Student: The target is an FMN-binding domain-containing protein from a Bdellovibrionales bacterium.

Target sequence: MRQMKVALITLMFCLCIENSSAVEFEKMGQAIAKTLGTTKAFKGTVEVQGEAATVYYSKDGSGQPKKIAIVQKGIYEPNCSHTWVVGLDAKSVKVEGIRVVEMSCPHAFPTKKSSFLSQYVGRGPASVKKLSGEVHTVAKATGSSELTTTAVTKAILAAKQFAKGF

Starting minibinder: DEERRRLEDNMRFYAREFLGFSDEAIERVLGDDERFAAFARRFREAADDDVLDLGADDELRRAFERALA

Backbone model:
């Protein structure tokens, strides 16, 4: 009967782990601003596979979307949380970079290296079915590597949906 | 009403995810009308449903801390 006291045991555990054990590599707002190339972030919402996703974007001189930043979160096992900001070009819907905001487990830290993350650069909607087969995972961090692929896939799909509805 | 609820949800999300405040601090500010109004005054200058000024993080953090005090 303690499911609703989740905050006492489970939510405290999850929130404490996320807040107390998570290593923050960059502030969320800084990561988004660097991704967009501006501090003025426009906000939209799209639906992807039945879930709402927030899309941050910059505008070009004509008021059209220029750069996209999508926040993604993932948990590998009960305690290994991750937060990414996936940056995409709004016209091509191709990944331009990935910024890691936080991770709560040191064994995942190698997945923030540019040697791993650069494998997603240039990927777009045509790549989503191929990503898991083409991305080389990090030794001893396979789970976090696969979560990164999942996060980037979801971000590409959200950016595609956003580009259609804009 | 719905506008107050959306503003409150936006402020809660921002304070947690962008400013890094604890749930306890957030509920202390948002659960008190005077503290809520103090933070909201500055928050609405930097954000609405469609846009967020990411350059305002330090000022909004200070505004939240003042409201919390």
């Amino acid at each position: 009967m303690r499911q609703m006291k989740v905050a006492l045991i489970t939510l405290m555990f999850c929130l404490c782990i996320e807040n107390s054990s998570a290593v923050e590599f960059e502030k969320m707002g800084q990561a988004i601003a660097k991704t967009l190339g501006t501090t003025k972030a426009f906000k939209g919402t799209v639906e992807v596979q039945g879930e709402a996703a927030t899309v941050y974007y910059s505008k070009d001189g004509s008021g059209q979307p220029k750069k996209i930043a999508i926040v993604q979160k993932g948990i590998y096992e009960p305690n290994c949380s991750h937060t990414w900001v996936v940056g995409l070009d709004a016209k091509s819907v191709k990944v331009e970079g990935i910024r890691v905001v936080e991770m709560s487990c040191p064994h995942a830290f190698p997945t923030k290296k540019s040697s791993f993350l650069s494998q997603y650069v240039g990927r777009g909607p045509a790549s989503v079915k191929k990503l898991s087969g083409e991305v080389h995972t990090v030794a001893k961090a396979t789970g976090s590597s696969e979560l990164t692929t999942t996060a980037v896939t979801k971000a590409i799909l959200a950016a595609k949906q956003f580009a259609k509805g804009f | 009403d719905e506008e107050r609820r959306r503003l409150e949800d936006n402020m809660r999300f921002y304070a947690r995810e962008f400013l890094g405040f604890s749930d306890e601090a957030i509920e202390r500010v948002l659960g008190d009308d005077e503290r809520f109004a103090a933070f909201a005054r500055r928050f609405r200058e930097a954000a609405d449903d469609d846009v967020l000024d990411l350059g305002a993080d330090d000022e909004l953090r200070r505004a939240f801390e003042r409201a919390l005090a």

Tutor: Every structure and binding outcome discussed here is a computational prediction, not a measurement.

Student: The first round makes N10->E and L52->F in the binder. N10 grazes target K43, and L52, in the binder's strand, forms a backbone hydrogen bond with target A41. What happens?

Tutor: The pair ranks far worse. E10 finds no lasting contact, F52 keeps the backbone bond, and binder D53 gains a salt bridge to target K40. These contacts don't explain the drop, so the starting design remains the incumbent.

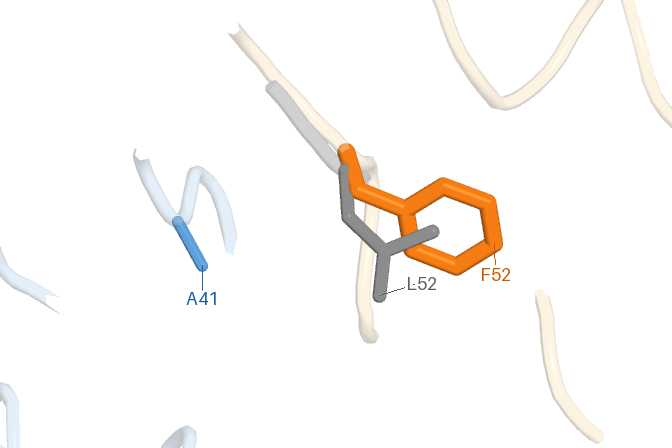
L52->F beside target A41, with the old side chain gray, the new one orange and the target blue. Here and below, any dashes link polar atoms that lie close in one sampled model; the text counts only contacts that most of the models share.

Student: What about R5->E and D48->G? R5 has no stable target contact, and D48, in a loop, brushes target K43.

Tutor: The ranking is essentially unchanged, and neither is kept. Both new residues stay clear of the target, suggesting that little depends on the old side chains here.

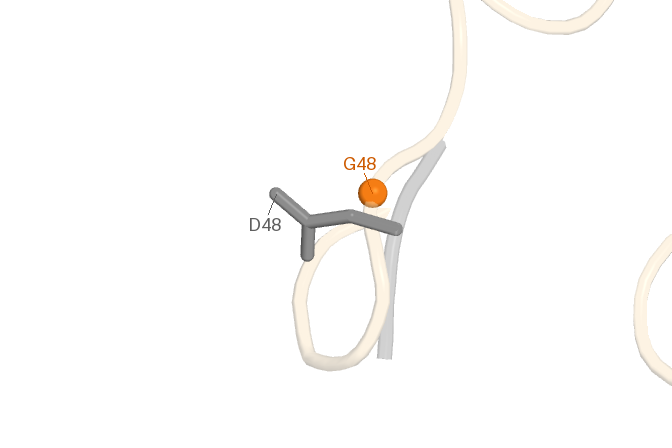
D48->G, with no target residue close enough to draw.

Student: Next come D23->E and L54->F. D23 is off the interface. L54, in the fourth helix, rests against target I32, A33, T39 and A41, and hydrogen-bonds to T39 through the backbone.

Tutor: This is predicted to destabilize the complex severely, leaving no reliable binding arrangement. Leucine's snug site between a target helix and strand may not accommodate a ring, though D23->E could contribute.

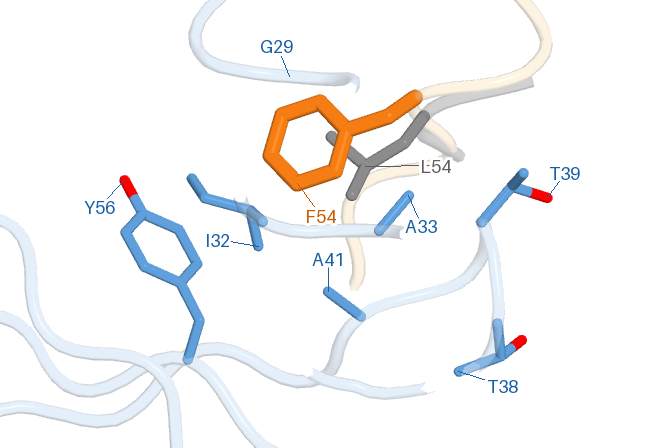
L54->F among target G29, I32, A33, T38, T39, A41 and Y56.

Student: And F18->S with G55->T? F18, in the first helix, lies against target M28, G29, I32 and Y56. G55 only skims target T39.

Tutor: They are expected to hurt badly, and the binder's placement becomes uncertain. Serine is probably too small and polar to cover that hydrophobic patch, while threonine might crowd the space next to L54.

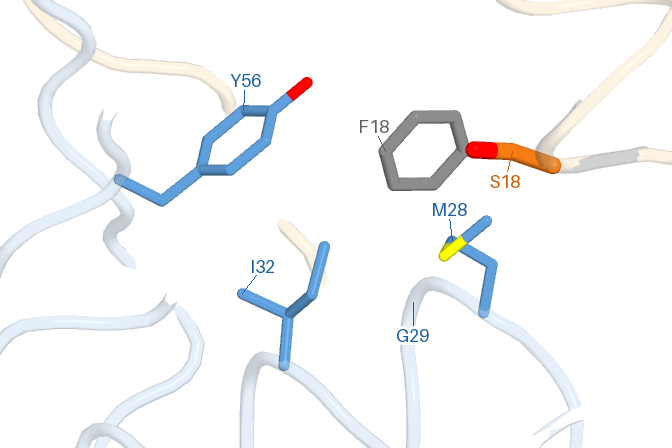
F18->S overlaid on the earlier pose, with target M28, G29, I32 and Y56.

Student: Now N10->E is paired with V51->T. N10 grazes target K43, and V51, in the strand, sits against target K40 and F42.

Tutor: This ranks better and becomes the incumbent. E10 forms a salt bridge with K43, and T51 retains the contact with F42. Elsewhere in the binder, D48 hydrogen-bonds to K43 through a backbone group, L52 leans on K43, and D53 on K40. Glutamate complements lysine's charge, and threonine keeps valine's strand-friendly branching while adding polarity. Either or both may explain the gain.

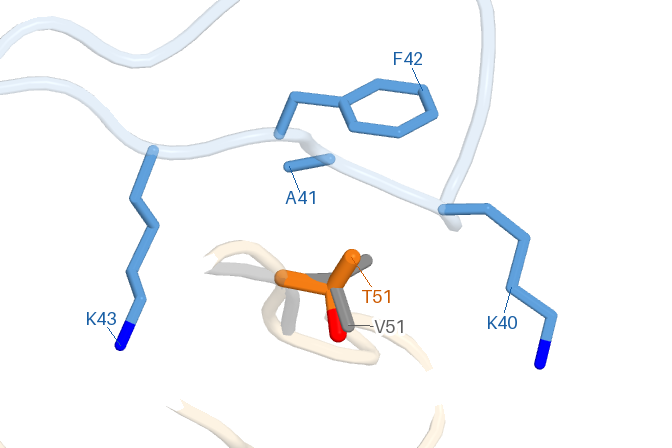
V51->T with target K40, A41, F42 and K43.

Student: On that incumbent, what do L52->F and A67->L do? L52 has its backbone bond to target A41 and now touches K43, while A67 has no regular target contact.

Tutor: A large destabilization of the complex is predicted. F52 preserves the bond but loses the packing against K43, and L67 remains off the interface. Phenylalanine, common to this round and the first, may fit poorly here.

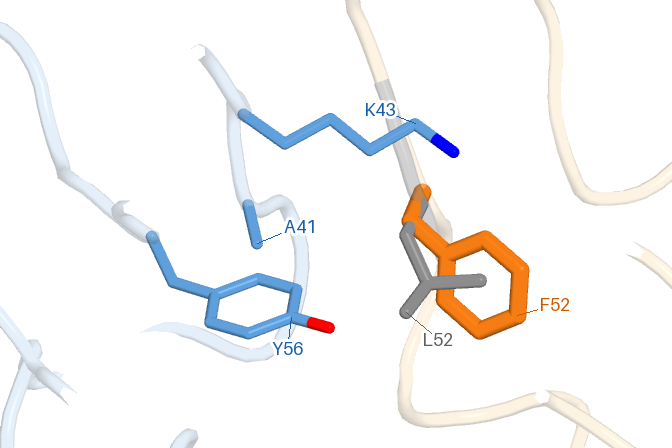
L52->F near target A41, K43 and Y56.

Student: How about A46->V and R62->A? Both are helix positions without a persistent target contact.

Tutor: They make no appreciable difference to the ranking, so the incumbent stays. Neither new residue engages the target, which probably explains the tolerance.

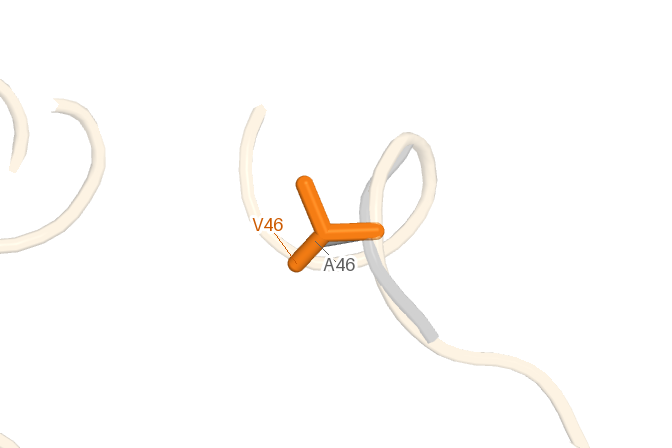
A46->V, with no target residue near enough to show.

Student: Suppose L52->F comes with R66->E. L52 contacts target A41 and K43, whereas R66 is away from the interface.

Tutor: That ranks far below the incumbent. F52 again keeps only the backbone bond, and E66 gains no partner. The recurring substitution is the likelier cause.

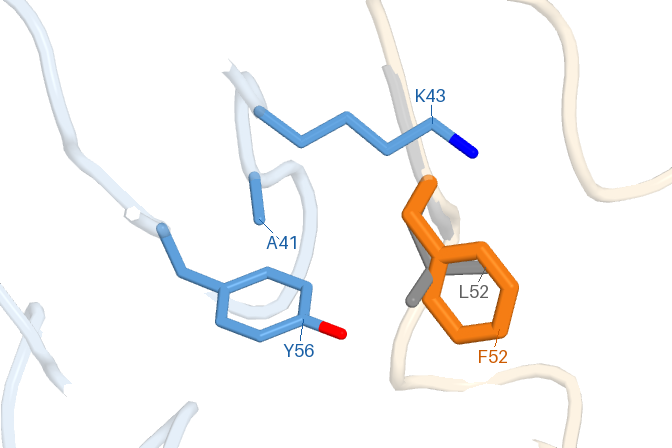
L52->F alongside target A41, K43 and Y56.

Student: Then A37->E and D50->L? A37 makes no steady contact. D50, in the loop before the strand, shares a backbone hydrogen bond with target K43.

Tutor: Expect these to hurt greatly. L50 keeps that bond and E37 stays out of contact, but the salt bridge from binder E10 to K43 disappears. Aspartate may help hold the loop and the lysine in place, so a residue bonding through its backbone could still need its side chain.

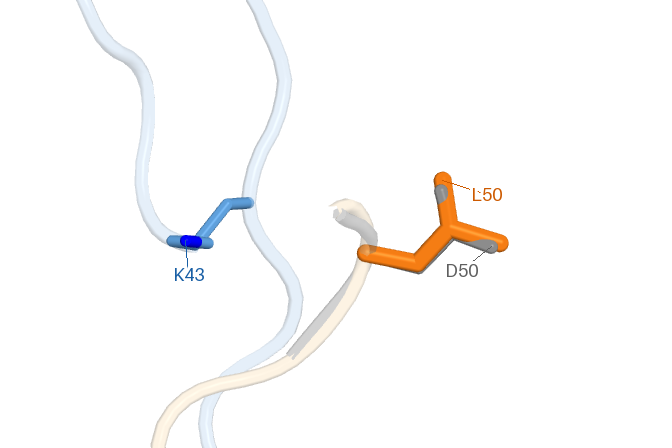
D50->L next to target K43.

Student: What of D50->P with L54->F? D50 has the backbone bond to target K43, and L54 occupies the site lined by target I32, A33, T39 and A41.

Tutor: The variant ranks much worse and cannot be docked with confidence. Proline lacks an amide hydrogen and restricts the backbone, which could disturb strand pairing. The ring at 54 is also suspect.

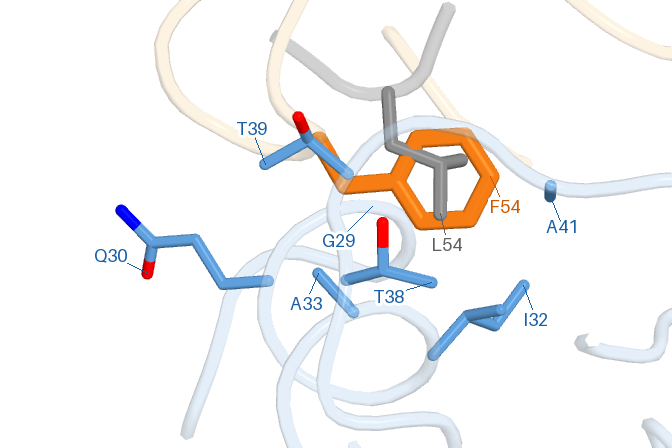
L54->F superimposed on the earlier pose, with target G29, Q30, I32, A33, T38, T39 and A41.

Student: Take E10->I and L54->K. E10 pairs with target K43, and L54 sits in that largely nonpolar site around target I32.

Tutor: Together they are predicted to destabilize the complex sharply, and no dependable pose emerges. Isoleucine cannot make the salt bridge, and lysine would bring charge into a hydrophobic spot. Either could be enough.

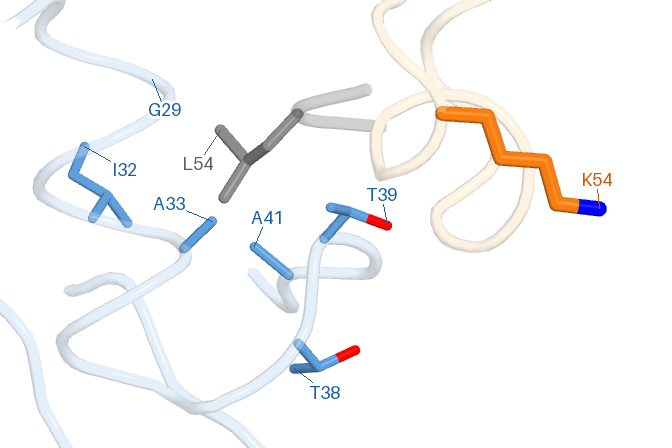
L54->K placed on the earlier pose, with target G29, I32, A33, T38, T39 and A41.

Student: And E17->A with L52->V? E17, in the first helix, forms a salt bridge with target K73. L52 contacts target A41 and K43.

Tutor: These are expected to hurt a great deal, with the binding mode left unresolved. Alanine gives up the charge pair, and valine may lack leucine's reach, but their effects cannot be separated.

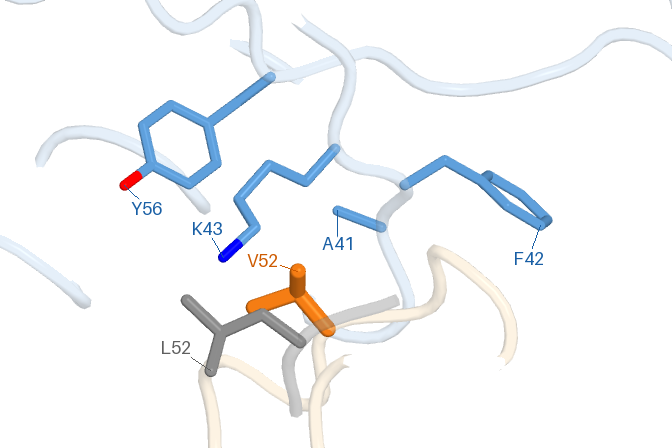
L52->V with target A41, F42, K43 and Y56.

Student: What follows from E17->W and T51->I? E17 pairs with target K73, and T51 rests on target F42.

Tutor: The ranking is far worse, with no convincing model of the complex. Both substitutions at 17 remove the negative charge, which suggests that it matters. Tryptophan's bulk or the loss of threonine's hydroxyl could add to the damage.

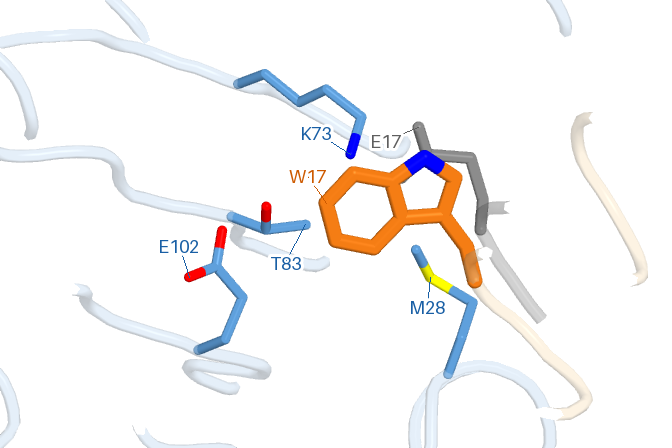
E17->W near target M28, K73, T83 and E102.

Student: Another round combines L52->F and E65->A. L52 meets target A41 and K43, and E65 has no consistent target contact.

Tutor: The complex is predicted to be strongly destabilized. A65 stays off the interface, and F52 holds the backbone bond without packing against K43. Since L52->F fares poorly with every partner, the ring probably suits this site badly, although it never appears alone.

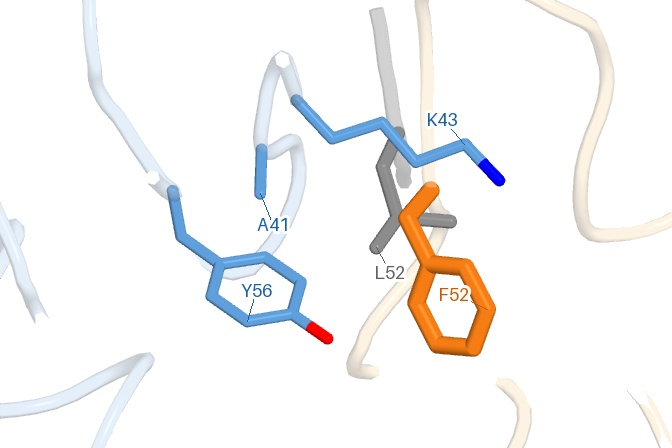
L52->F beside target A41, K43 and Y56.

Student: How do F18->I and D50->I fare? F18 covers target M28, G29, I32 and Y56, and D50 bonds to the backbone of target K43.

Tutor: They rank much worse. I18 only just reaches that patch, while I50 keeps the backbone bond. Like serine, isoleucine probably cannot replace the ring's broad surface. This is also another poor result without aspartate at 50, so the blame may be shared.

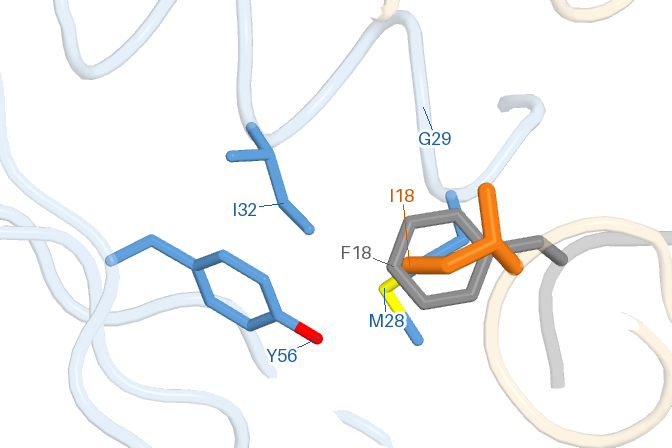
F18->I facing target M28, G29, I32 and Y56.

Student: What about D48->G with E59->D? In the incumbent, D48 has a hydrogen bond to target K43 involving the backbone, and E59, in the fourth helix, has no lasting target contact.

Tutor: This pair is expected to help, and both are kept. G48 merely brushes K43, D59 remains out of contact, and binder L52 stops packing against K43. The contacts don't account for the gain. Glycine might relax the loop, but D48->G made no evident difference earlier, with another partner and background, so it cannot take sole credit.

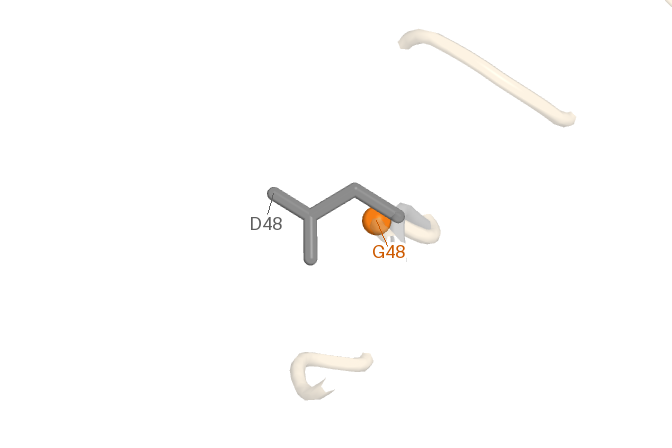
D48->G, with no target residue within drawing range.

Student: Which design is best overall?

Tutor: That one, carrying N10->E, D48->G, V51->T and E59->D. It ranks far better than the start, and its interface is predicted with confidence.

Final sequence: DEERRRLEDEMRFYAREFLGFSDEAIERVLGDDERFAAFARRFREAAGDDTLDLGADDDLRRAFERALA

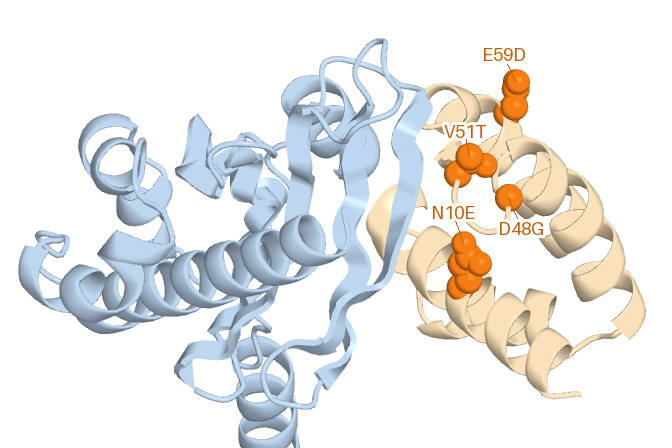
The final complex, with the target pale blue, the binder pale orange and side chains that differ from the start as orange spheres.

Student: So what does this target want from a binder?

Tutor: The predictions favor backbone pairing along the target's strand, with binder D50, L52 and L54 bonding to target K43, A41 and T39. Beside it, they favor an aromatic ring at binder 18 over target M28, G29, I32 and Y56, and leucine at 54 against target I32 and A33. Leucine also suits 52, and threonine fits at 51 against target F42.

Acidic side chains meet the target's lysines: binder E10 pairs with K43, E17 with K73, and D53 with K40. Binder R61 sits near the like charge of target K27, but no round tests whether that matters.

Because substitutions come in pairs, the cautions are inferences. The predictions argue against phenylalanine or valine at 52, phenylalanine or lysine at 54, smaller side chains at 18, and losing the acids at 10, 17 or 50.